# Nanobody mutants against an Enterococcus faecalis HEPN AbiU2-like protein

The target is a HEPN AbiU2-like domain-containing protein from Enterococcus faecalis.

Target sequence: MNNVEKQKALRIKKNLDFLWECTREMNAYFQIIQNIIKNKSLNTDLIAISPTFYQYTYNALILATFSEVSRIYDRKSNTNFFKFLENCKENRELLLKMNEENLKEVGGSFDFGITVSSEYIDENLDCIDQRLWEFEITFKHLKTQRDRIYAHNESKSFDTIKTIIEKNSNILSDMRALITFTTETLEWLYNVIAQKHCSRLPINIDDLDNTLIVLKSVFTSR

Starting nanobody, numbered sequentially rather than by an antibody scheme: QLQLVETGGGLVKPGGSLRLSCVVSGFFFGIFVMAWVRQAPGKELEWVSSIDLIAETTYYEDSVKGRFTISTDNAKNTLYLQMSSLKPEDTAVYYCARAYTPGSPYNYWGQGTQVTVSS

Here is the predicted structure of the unmutated complex.
Amino acid sequence: MNNVEKQKALRIKKNLDFLWECTREMNAYFQIIQNIIKNKSLNTDLIAISPTFYQYTYNALILATFSEVSRIYDRKSNTNFFKFLENCKENRELLLKMNEENLKEVGGSFDFGITVSSEYIDENLDCIDQRLWEFEITFKHLKTQRDRIYAHNESKSFDTIKTIIEKNSNILSDMRALITFTTETLEWLYNVIAQKHCSRLPINIDDLDNTLIVLKSVFTSR
Amino acid sequence: QLQLVETGGGLVKPGGSLRLSCVVSGFFFGIFVMAWVRQAPGKELEWVSSIDLIAETTYYEDSVKGRFTISTDNAKNTLYLQMSSLKPEDTAVYYCARAYTPGSPYNYWGQGTQVTVSS
């Protein structure tokens, strides 16, 4: 690659890293939200000991997830998903050169990336482009629902958390779709152009379960 | 190379079960919409089931609801159709197909696998 191409490649990798950090945060927040919902069903008695904690934690995580989604999907952001993917589309041949160079650097390690063709890149970028318009509509819908989330956050009871979850089912579904699309797309790009291992989640993300197990044993012991 | 390869067809008695597999290559499986479409002898193509992994949504034709289950193994780039309570009218060639979005036409097809349900 010449110096112009090297600078373009570095910029693509930098923007990929930025979007991935937002995506890791979204995945972490959303996984904890799902764990709270699960344990509300499976460990209702234990959750009900500290309902205000779980109510505020759930609401804060919804808002934090929305904040990260907005950094990625708001066209006003300097580094948004639309600009990033358009740049990838405009530089399809550069993506192939980046794949070839990264394979040379890592010596073809099985854990680092994949060998690809230009057809492979074209097919995936074309699909991503069509799906991106679908998820822009999803984001706009989610943004409109933001004020409903704030109105529910004024409640401080366990029953209110249950009501908020039931009323927010479309919001959670929209968030899940945006997170999954973003995560899958960025992981695919890492496999192609950066060829390094990416972790979606902290290792111990579900350790609330461990806390509840210990708490249950205390309640059942003499 | 862009490929969809179906396997798992065969002869089965009414009430029996089969699992069809479709191994894909040449594209990142997890962002596409995948489907099963069948063609009985002398009949038109009939959509059976679709899956959109991004939306976590599965769709079924009415006559197969409750009997067929579409699923994936993303690590193996494989689409499945678990068929149970099979009837003679399920006899067909089953095709794996791909679309960009739920509303898009299928833009790539496998070669098909024969399922025959008879006594």

All structures and binding effects described here are computed, not measured.

## F32I + I54W

Binder F32 in CDR1 rests on target C127, and binder I54 in CDR2 sits among target R131, F135, T180, F181 and E184. For this mutant, predicted affinity falls sharply, so the starting design remains the parent sequence. No reliable bound structure emerges, and the effects of removing one ring and adding another cannot be separated.

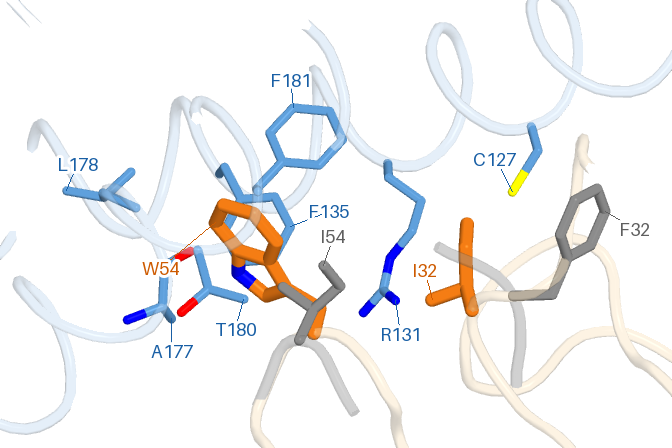
F32I + I54W overlaid on the parent pose, with old side chains in gray, new ones in orange and target residues, including C127, F135 and F181, in blue. These views use one predicted model apiece and draw its polar contacts as dashes; the text goes by what most predictions agree on, which may be fewer bonds.

## I54T + Y100L

Binder I54 lies against target F135 and F181, while Y100 in CDR3 hydrogen-bonds to target E123 and touches D126, C127 and Q130. In terms of predicted binding, the pair makes the nanobody far inferior to the parent sequence. Its placement is uncertain, but both side chains shrink, so either could leave a gap.

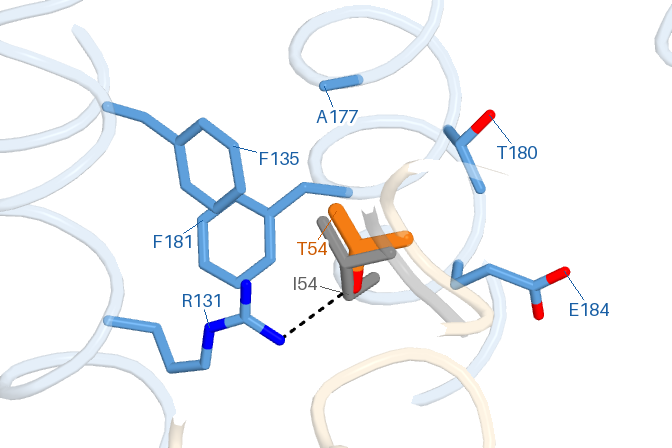
I54T beside target R131, F135 and F181.

## I54N

This change acts alone on binder I54, next to the two target phenylalanines. For binding, it is predicted to be very harmful. No dependable pose is available, though a polar amide is probably a poor partner for this largely nonpolar patch.

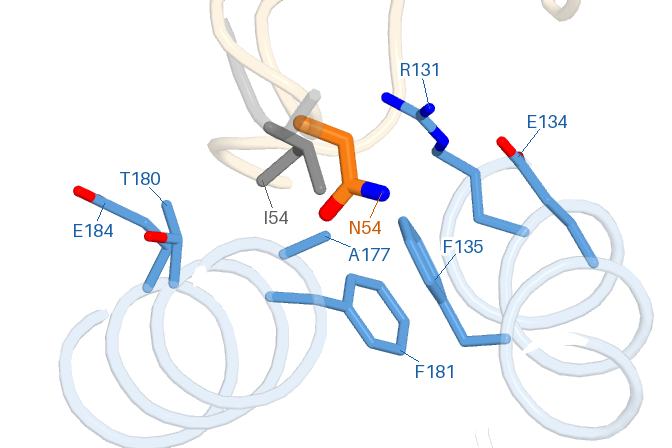
I54N overlaid on the parent pose near target R131, F135 and F181.

## F32Y

The ring of binder F32 contacts only target C127. Carrying F32Y, the nanobody is expected to bind more strongly, and this mutant becomes the parent sequence. Tyrosine keeps that contact and adds hydrogen bonds to target N124 and the backbone of E123. The gain likely comes from a hydroxyl that reaches polar partners without sacrificing the ring's packing.

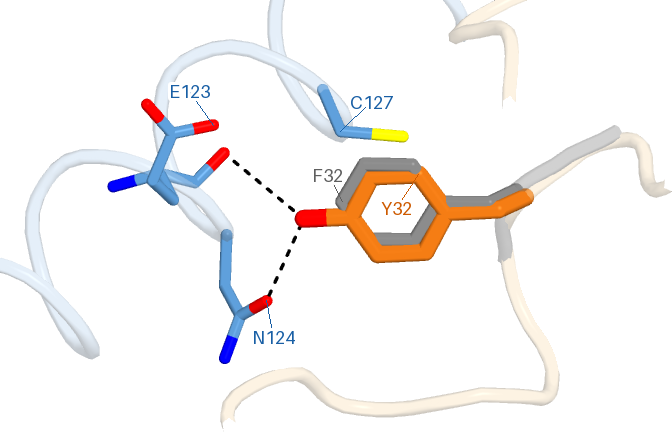
F32Y with target E123, N124 and C127.

## Y32S + R98N

Binder Y32 engages target E123, N124 and C127, and R98 in CDR3 forms a salt bridge with the same E123. Modelled affinity drops far below that of the parent sequence. The binding geometry is unresolved, and the loss of the ring, the charge or both could be responsible.

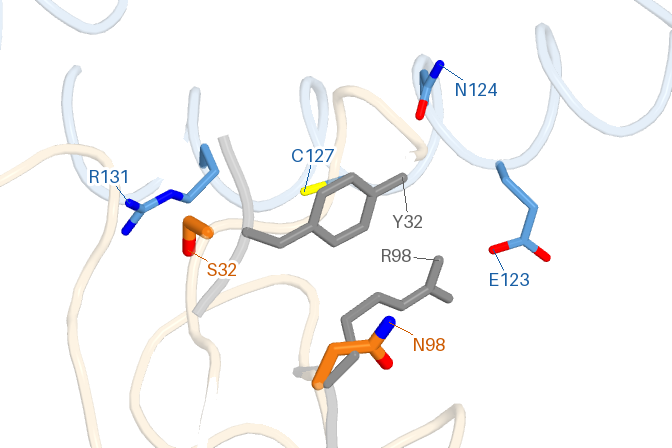
Y32S + R98N overlaid on the parent pose near target E123, N124 and C127.

## Y32I

Here only binder Y32 is replaced, along with its hydrogen bonds and its ring against target C127. The change is predicted to make the binder much inferior to the parent sequence. The mutant cannot be placed reliably. Since isoleucine is also nonpolar, hydrophobicity alone seems insufficient here.

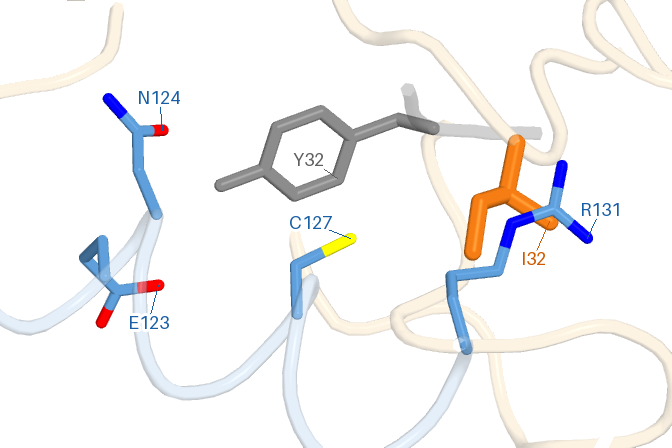
Y32I overlaid on the parent pose near target E123, N124 and C127.

## G26L

Binder G26 in CDR1 only grazes target Y120. G26L is computed to be harmful to binding. Leucine packs against Y120 and some contacts appear elsewhere, but binder F28, Y32 and Y100 each lose a hydrogen bond to target N124 or E123. Replacing the flexible glycine may shift the loop at a cost that the added packing does not repay.

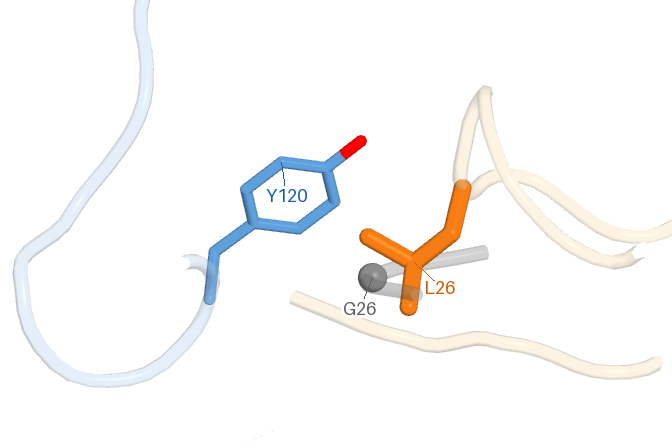
G26L beside target Y120.

## I54L

Binder I54, which touches target R131, F135, T180, F181 and E184, is exchanged for its isomer. Carrying I54L, the nanobody is predicted to be a much weaker binder than the parent sequence. Leucine keeps all these contacts except E184, yet binder F28, Y32 and Y100 again each lose a hydrogen bond. The site appears sensitive to shape, with different branching perhaps altering how the whole nanobody sits.

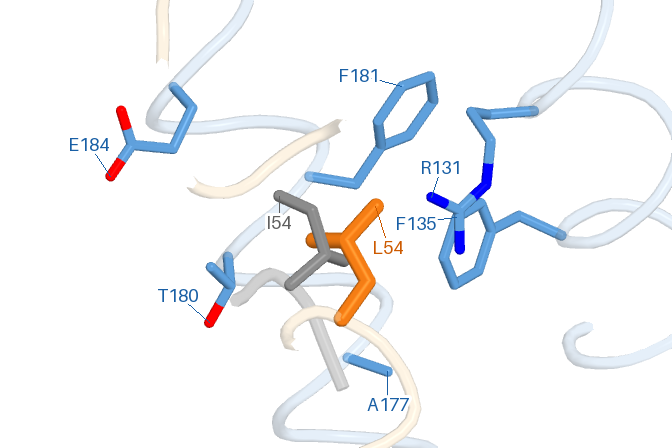
I54L among target R131, F135, T180, F181 and E184.

## F28G

Binder F28 in CDR1 lays its ring against target E184 and W188, and its backbone hydrogen-bonds to target N124. For the F28G mutant, expected affinity falls steeply. The backbone bond survives, but the ring contacts vanish and binder T101 leaves target Q130. Lost nonpolar packing is the likely cause, possibly compounded by a floppier loop.

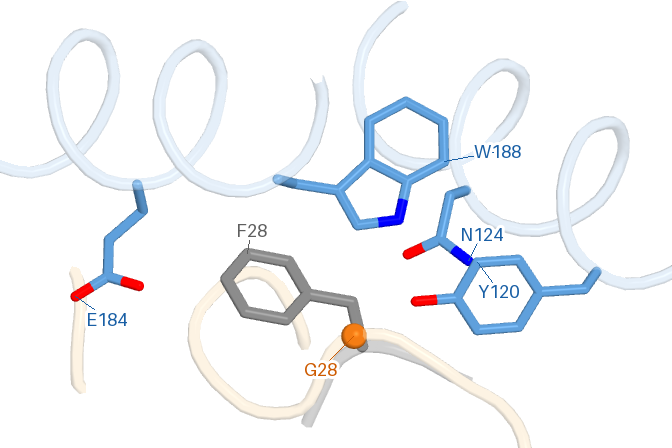
F28G with target N124, E184 and W188.

## F27L

Binder F27 in CDR1 makes only glancing contact with target Y120 and N124. In modelled binding, F27L leaves the nanobody inferior to the parent sequence. Leucine settles against target I114 and Y120, and binder Y108 meets target E123, but binder F28 and Y32 lose their hydrogen bonds to target N124 and E123, respectively. As with G26L, packing at the edge seems a poor trade for these bonds.

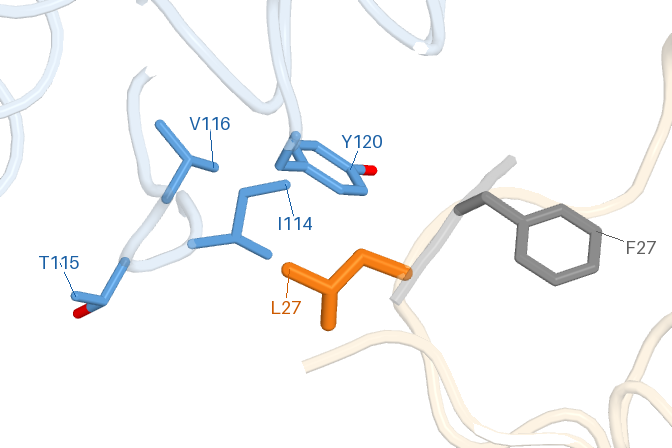
F27L near target I114 and Y120, with the parent overlaid on the mutant's pose.

## I31P + Y100F

Binder I31 in CDR1 contacts target C127 and I128 and makes a backbone hydrogen bond to R131, while binder Y100 hydrogen-bonds to target E123. Together the changes are predicted to be highly detrimental. There is no trustworthy pose to inspect. Proline restricts the backbone and phenylalanine lacks the hydroxyl, and either could matter.

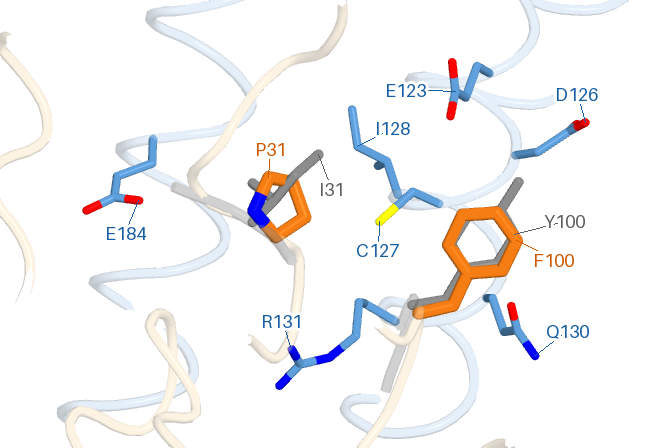
I31P + Y100F with target E123, C127, I128 and R131.

## D52E

Binder D52 in CDR2 forms a salt bridge with target R131, close to the similarly negative target E134. With D52E, the nanobody is expected to bind far more weakly than the parent sequence. Its new contacts cannot be assigned. Because the charge is unchanged, the extra length is presumably what fits badly.

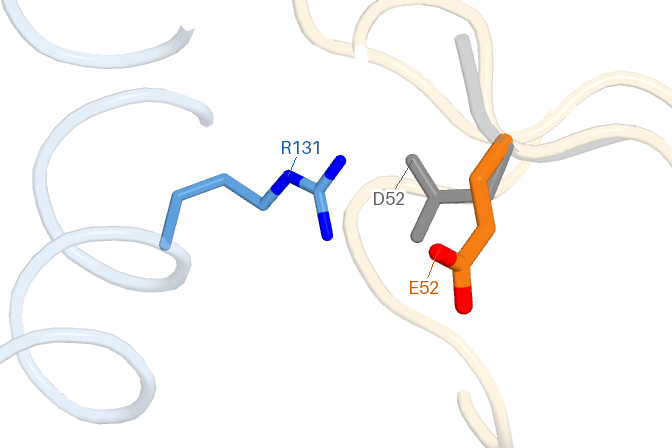
D52E overlaid on the parent pose beside target R131.

## F28L + G103N

Binder F28 touches target N124, E184 and W188, whereas G103 in CDR3 has no consistent partner. Predicted affinity rises, and both changes enter the parent sequence. Binder L28 retains the backbone bond to target N124 and the packing against W188, while binder N103 makes no lasting contact. Binder Y100 also gains a backbone hydrogen bond to target R131. The loops may seat better, but neither change can be credited alone.

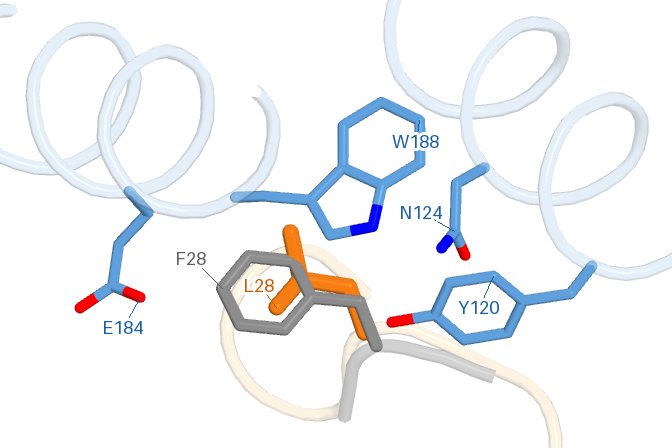
F28L with target N124, E184 and W188.

## A55R

Binder A55 in CDR2 just brushes target A177. In terms of computed binding, A55R makes the nanobody superior to the parent sequence, and it is carried forward. Arginine forms salt bridges with target E134 and D174, hydrogen-bonds to T138, and lies along F135 and A177. Its long, positively charged side chain probably exploits an acidic patch that alanine cannot reach.

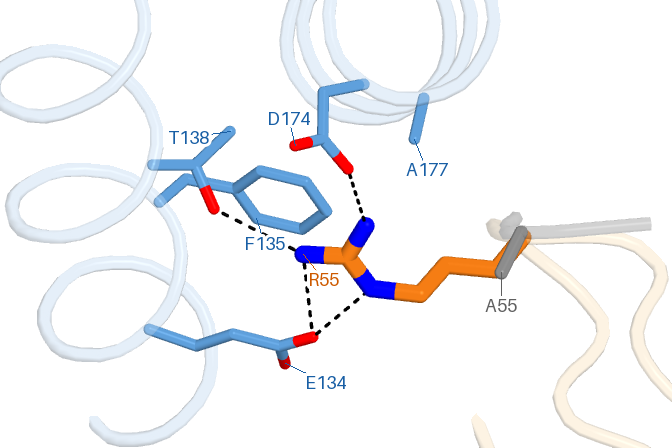
A55R among target E134, F135, T138, D174 and A177.

## Y100R

Binder Y100 covers target D126, C127 and Q130 and hydrogen-bonds to target E123 and R131. For binding, Y100R is predicted to be severely damaging. Arginine still touches those first three residues and forms a salt bridge with E123, but the backbone bond to R131 goes. Binder Y32 loses its bond to target E123, binder T101 leaves target Q130, and binder R55 ends up near the positive target R131. A new charge pair apparently cannot replace the tyrosine's fit.

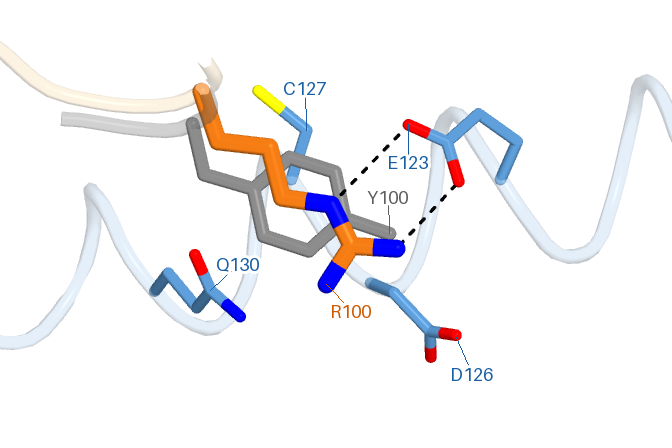
Y100R with target E123, D126, C127 and Q130.

## Y32F + I54W

Binder Y32 hydrogen-bonds to target E123 and N124, and binder I54 now contacts target R131, F135, A177, T180 and F181. For this mutant, modelled affinity falls far below the parent sequence. No convincing complex is obtained. Y32F undoes an earlier gain and tryptophan may crowd its site, but their shares of the loss are unknown.

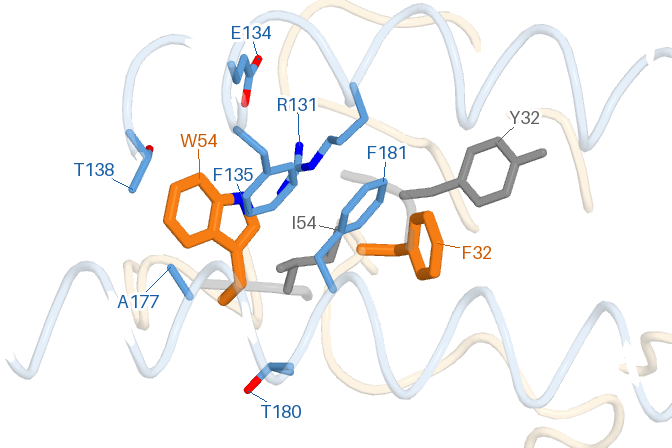
Y32F + I54W, with target residues including R131, F135 and F181.

## G30I + P102R

Binder G30 in CDR1 has no stable target contact, and P102 in CDR3 only skims target R131 and E134. The pair is predicted to leave binding about on par with the parent sequence, which is retained. Binder I30 reaches target E184, while binder R102 finds no steady partner. Binder R55 loses contact with target A177 and binder Y100 loses its bond to target R131, so gains and losses may cancel.

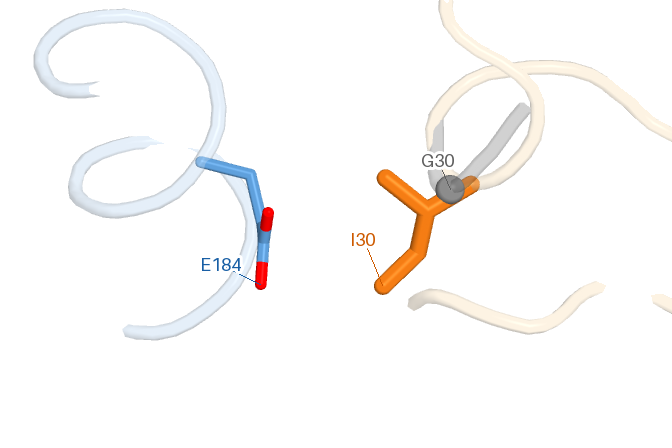
G30I beside target E184.

## F28L + F32Y + A55R + G103N

The best design of the series carries these four changes and is predicted to bind far better than the starting nanobody, with a confidently modelled interface.

Final sequence: QLQLVETGGGLVKPGGSLRLSCVVSGFLFGIYVMAWVRQAPGKELEWVSSIDLIRETTYYEDSVKGRFTISTDNAKNTLYLQMSSLKPEDTAVYYCARAYTPNSPYNYWGQGTQVTVSS

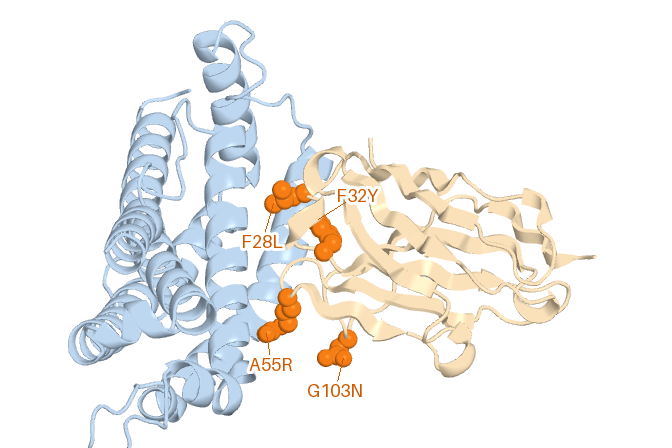
The whole final complex, with the target in pale blue, the binder in pale orange and the side chains that differ from the start as orange spheres.

On this helical target surface, the predictions favor tyrosines at binder positions 32 and 100, which pack against target C127 and hydrogen-bond around E123 and N124. They favor isoleucine at 54 against target F135 and F181, a short acidic side chain at 52 for target R131, and arginine at 55 for target E134 and D174. Binder position 28 does well with a nonpolar side chain against target W188. Binder I31 and R98 add packing and a salt bridge, although neither is tested alone.

The predictions argue against replacing either tyrosine with a nonaromatic residue, stripping the side chain from position 28, or placing leucine at 26 or 27, where extra contact comes with lost hydrogen bonds. Even the conservative I54L and D52E fare badly, suggesting that shape and length matter as much as chemical class in CDR2.